User: My target is a DUF317 domain-containing protein: MNPTPTAPPETGGLTESLTARGWIHTKPMSLDPQWRSVRESLEDPDGRLHLDAAVYPDGHLVAHLSAEATRSAAGGLITPGWMADLSEWPREAILAAITAATAEPEPDLPDTLKQAGWEQLADIRQAGRLLERSWTSPDGSASLTWAPADDHDLGGWGVIREIDGERLEANASQHTPPAILTALALTAANTTE
My starting nanobody is: QVKLQQSGGGLVQPGGSLRLSCAASESIRFNQALGWYRQAPGNQRELVATIVSVKLSLYADSVKGRFTISRDNAKNTVYLQMNNLEPGDTAVYYCNLNDDYFDDDAEHYWGQGTQVTVSS
How does it sit?

Model: It lies across a surface made mostly of strands. Numbering each chain sequentially, Phe30 in CDR1 rests on target Met83, Asp85 and Asn171. Framework Leu47 and CDR2 cover target Gln34, Trp35, Tyr56 and His60. In CDR3, Tyr101 meets target Val62 and His64, Phe102 lies against target Arg39 and Asp52 through Ala54, and Asp104 forms a salt bridge with that arginine. All structures and outcomes here are computed, so experiments might show something different.

User: Does the first mutation, V54E, improve recognition of the target?

Model: Yes, predicted recognition improves, and V54E becomes the running best. Val54 in CDR2 only grazes target Asp85 and Asn171, and the glutamate finds no lasting partner. Elsewhere, binder Asn31 gains hydrogen bonds to target Asp52 and His64, while Phe30 leaves target Asn171 and Phe102 leaves target Val62. The benefit may be indirect, with a charged residue suiting this loosely engaged position and letting the loops settle differently.

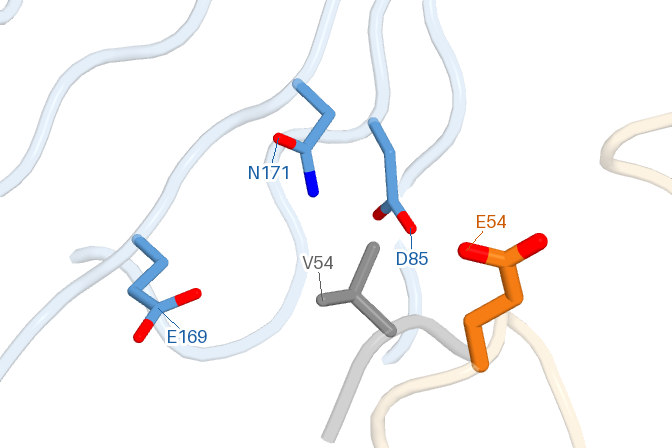
V54E is shown with the old side chain gray, the new one orange, and target Asp85, Glu169 and Asn171 blue. The close-ups each come from a single predicted structure, whose polar contacts are dashed; the text counts only contacts that most of the models share.

User: Binding-wise, would I be glad or sorry to order F102S?

Model: Probably sorry; predicted binding gets far worse. Phe102 in CDR3 nestles against target Arg39, Asp52, Ala53 and Ala54, and its backbone hydrogen-bonds to target Lys27. With serine, the nanobody cannot be placed reliably, suggesting that the large ring anchors the loop.

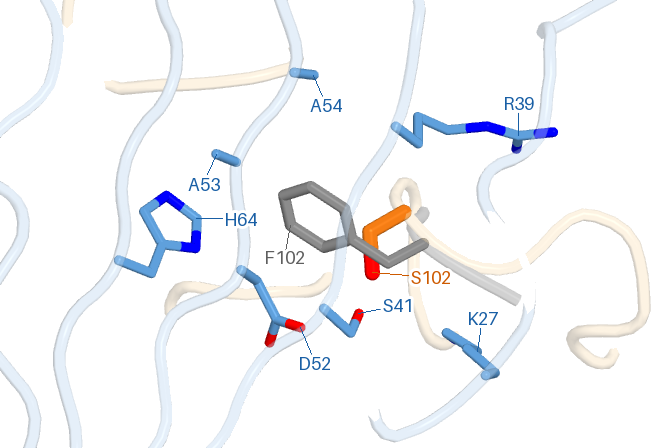
F102S is laid onto the earlier design's pose, beside target Lys27, Arg39 and Asp52.

User: What does Y101L do to affinity?

Model: It lowers predicted affinity. In the running best, CDR3's Tyr101 touches target Ala54 and hydrogen-bonds to target Tyr56. Leucine keeps only the backbone bond to target Arg39, presumably because it lacks the reach and the hydroxyl. Binder Lys55 trades a hydrogen bond for a salt bridge at target Glu169, apparently without compensating.

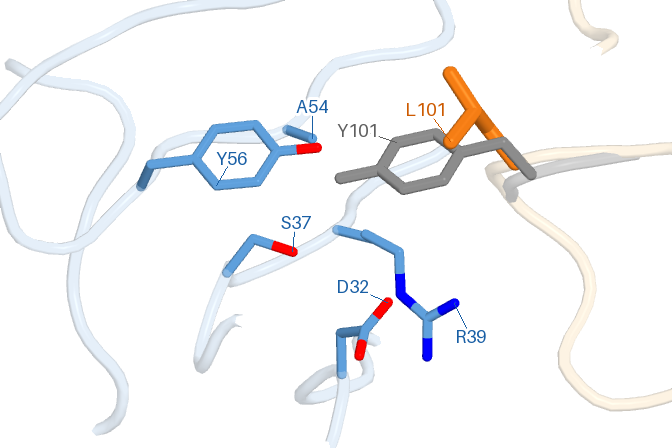
Y101L appears with target Arg39, Ala54 and Tyr56.

User: Characterise the binding outcome of L56Y.

Model: Modelled binding is about the same, so the running best keeps leucine. Either residue at this CDR2 position leans on target Tyr56 and His60, and tyrosine adds a hydrogen bond to target Asp58. CDR1 gains some packing, but binder Asn31 loses its bonds to target Asp52 and His64, so gains and losses may cancel.

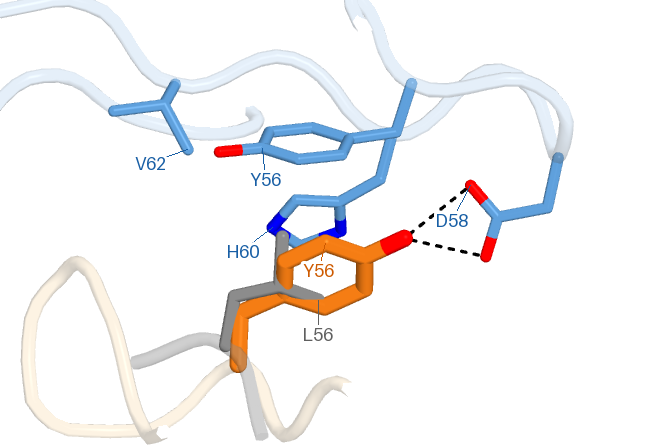
L56Y is drawn beside target Tyr56, Asp58 and His60.

User: Is S53T an upgrade?

Model: No, a predicted downgrade. Ser53 in CDR2 hydrogen-bonds to target Asp85, whereas threonine presses against target Val62 instead. Both carry a hydroxyl, but the extra methyl may turn it away from the carboxylate.

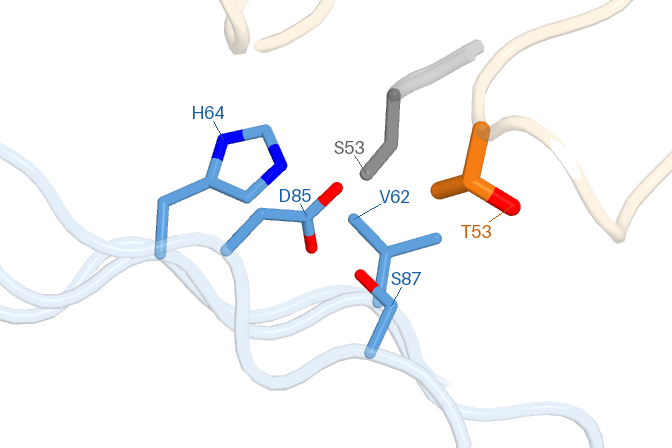
S53T is shown with target Val62, Asp85 and Ser87.

User: Does K55R confer improved recognition?

Model: No; computed recognition is essentially unaffected, and lysine stays. Lys55 in CDR2 hydrogen-bonds to the backbone of target Glu169. Arginine keeps that bond and adds a salt bridge there, packing against target Ser87 and Glu169, and a hydrogen bond to target Asn171. The cost of ordering and desolvating it may offset these additions.

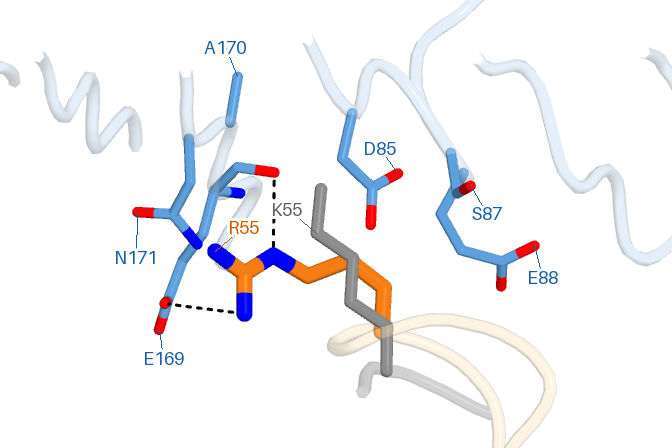
K55R appears beside target Ser87, Glu169 and Asn171.

User: Would I welcome or regret N31S in an order?

Model: You would probably regret it, as binding is expected to worsen. Asn31 in CDR1 hydrogen-bonds to target Asp52 and His64, while serine merely brushes target His64 and Met83. Neighbouring binder Phe30 also loses contact with that histidine. Serine seems too short to reach these polar partners.

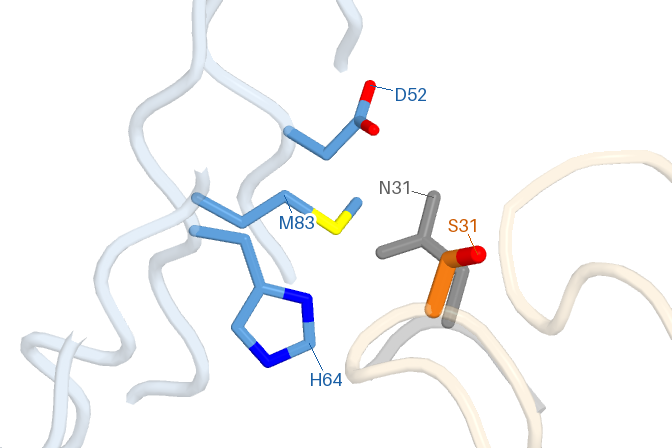
N31S is drawn with target Asp52, His64 and Met83.

User: How does F102N affect affinity?

Model: It sharply lowers predicted affinity. The phenylalanine's seat against target Arg39 and Asp52 through Ala54 gives way to no dependable binding arrangement. Asparagine is larger than serine, but its polar amide is apparently no substitute for a broad hydrophobic face.

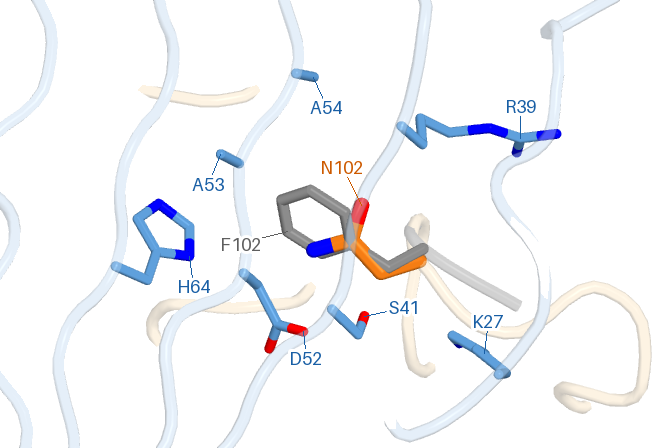
F102N is overlaid on the earlier design's pose, with target Arg39, Asp52, Ala53 and Ala54.

User: How would you characterise binding with L58P?

Model: Improved, by prediction, so L58P joins V54E in the running best. Proline at this CDR2 position touches target Trp35 and Tyr56, just as leucine does. Binder Thr50 gains a hydrogen bond to target Trp35 and binder Leu56 reaches target Val62, although Phe102 slips off target Ala54. Proline's compact ring often suits aromatic neighbours, and its rigidity may help seat the segment.

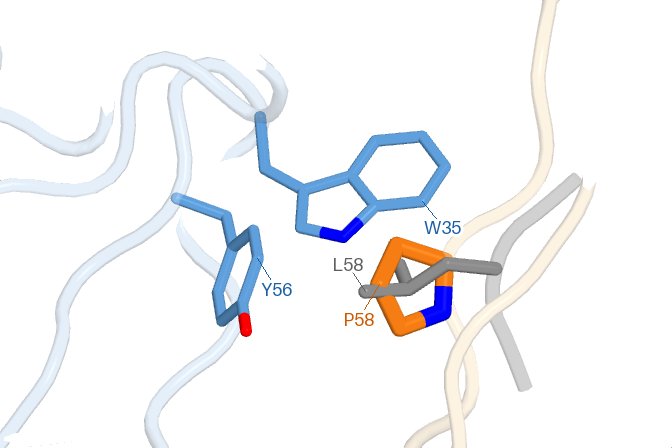
L58P is shown beside target Trp35 and Tyr56.

User: Does Y101W count as an upgrade?

Model: No, it is modelled as a large downgrade. Binder Tyr101 now hydrogen-bonds to target Asp32, Ser37 and Tyr56. Tryptophan gives up those bonds, keeps the backbone bond to target Arg39, and lies against target Arg39, Ala54 and Val62. Together with the leucine trial, this suggests that hydrophobic bulk cannot replace a well-placed hydroxyl.

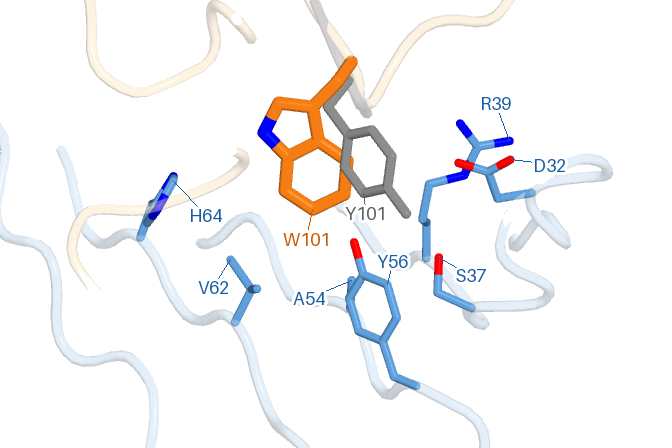
Y101W appears among target Asp32, Ser37, Arg39 and Tyr56.

User: Does F30E improve recognition?

Model: No, predicted recognition worsens greatly. Phe30 in CDR1 spreads over target His64, Met83, Ala84 and Asp85, and glutamate retains only the methionine. Lost packing and a negative charge near target Asp85 are both plausible causes.

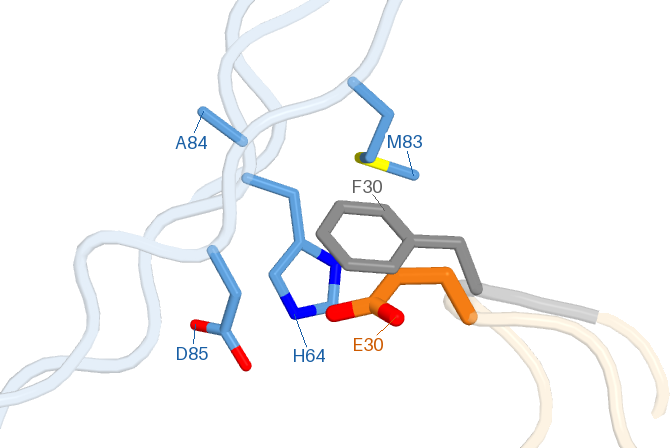
F30E is drawn against target His64, Met83, Ala84 and Asp85.

User: Would I be glad or sorry to order Y59W?

Model: Probably sorry; computed binding gets much worse. Tyrosine and tryptophan at this CDR2 position both just skim target Trp35, and binder Asp100 even gains a salt bridge to target Lys27. The contacts do not explain the drop.

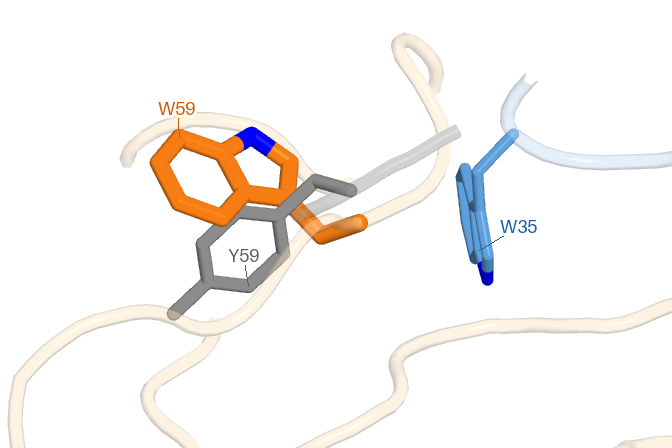
Y59W is shown near target Trp35.

User: What does N31S do to affinity now that Pro58 is present?

Model: It again lowers predicted affinity. The asparagine's bonds to target Asp52 and His64 vanish, and serine holds no stable contact. Binder Ser53 also lets go of target Val62 and Asp85, so Asn31 may help position CDR2 as well.

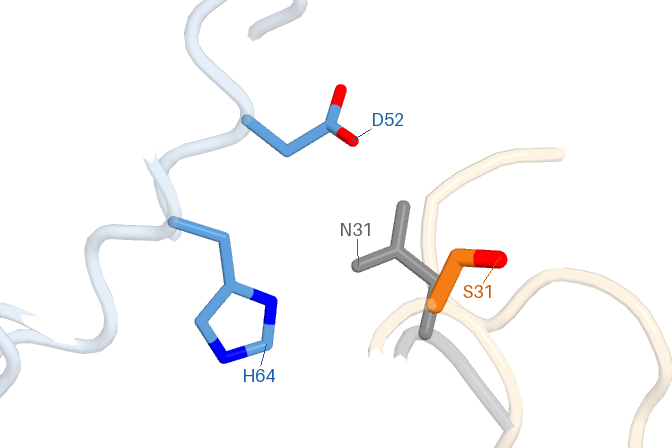
N31S appears beside target Asp52 and His64.

User: Characterise the outcome of K55R on this running best.

Model: This time, predicted binding is impaired. Binder Lys55 already lies along target Ser87 and Glu169. Arginine preserves that packing and adds a salt bridge to the glutamate and a hydrogen bond to its backbone. These contacts leave the decline unexplained; a richer network need not mean a better design.

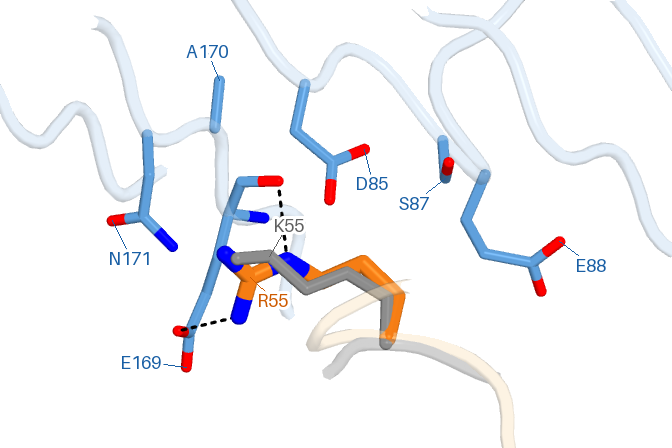
K55R is drawn with target Asp85, Ser87 and Glu169.

User: Is F102T an upgrade?

Model: No, a steep downgrade in the predictions. Binder Phe102 rests on target Arg39, Asp52 and Ala53, but with threonine the nanobody's placement becomes uncertain. As with serine and asparagine, a small polar side chain seems unable to fill the ring's place.

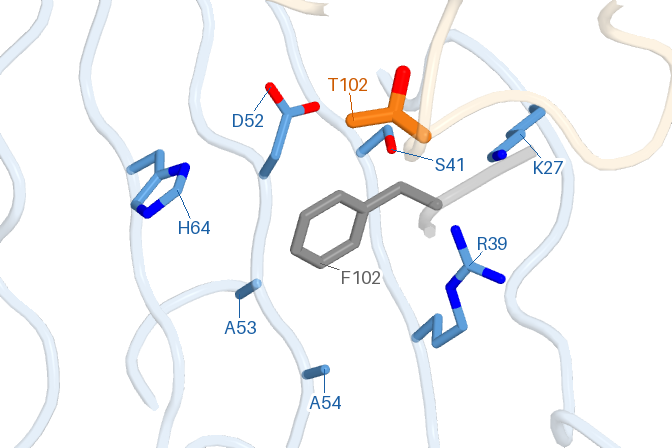
F102T is superimposed on the earlier design's pose, near target Arg39, Asp52 and Ala53.

User: Does L56Y confer improved recognition with Pro58 present?

Model: Yes, modelled recognition improves, and L56Y enters the running best. Binder Leu56 touches target Tyr56, His60 and Val62; the tyrosine exchanges the valine for target Glu88. Binder Lys55 also gains packing against target Asp85. Unlike in the earlier L56Y trial, binder Asn31 keeps its hydrogen bonds, so Pro58 may let the larger ring fit without disturbing CDR1.

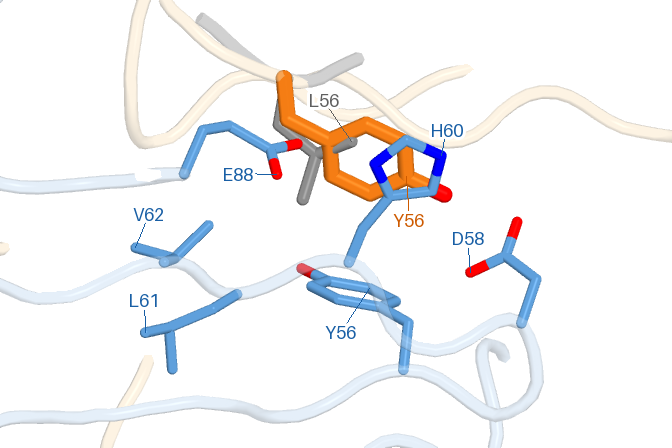
L56Y is shown among target Tyr56, His60, Val62 and Glu88.

User: Which design is best overall?

Model: The one carrying V54E, L58P and L56Y, which is predicted to bind far better than the start and has a confidently modelled interface. Its sequence is: QVKLQQSGGGLVQPGGSLRLSCAASESIRFNQALGWYRQAPGNQRELVATIVSEKYSPYADSVKGRFTISRDNAKNTVYLQMNNLEPGDTAVYYCNLNDDYFDDDAEHYWGQGTQVTVSS

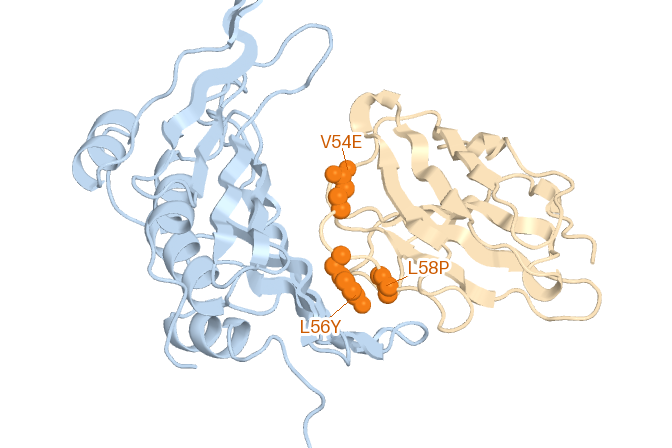
The final complex shows the target in pale blue and the binder in pale orange, with the V54E, L56Y and L58P side chains as orange spheres.

User: What does this target want from a binder?

Model: The predictions favor aromatic side chains laid across its strands, supported by well-placed hydrogen bonds. On the binder, that means Phe102 against target Arg39 and Asp52, Phe30 over target His64 and Met83 through Asp85, and Tyr101 offering its hydroxyl to target Asp32, Ser37 and Tyr56. They also favor Asn31's amide for target Asp52 and His64, and Ser53's small hydroxyl for target Asp85.

Elsewhere in CDR2, they favor glutamate at 54, lysine at 55, proline at 58 beside target Trp35 and, once that proline is present, tyrosine at 56. They argue against small polar residues at 102, leucine or tryptophan at 101, glutamate at 30 and serine at 31. Even conservative swaps such as S53T and Y59W reduce predicted binding, and a mutation that is neutral in one design can help or hurt once its neighbours change.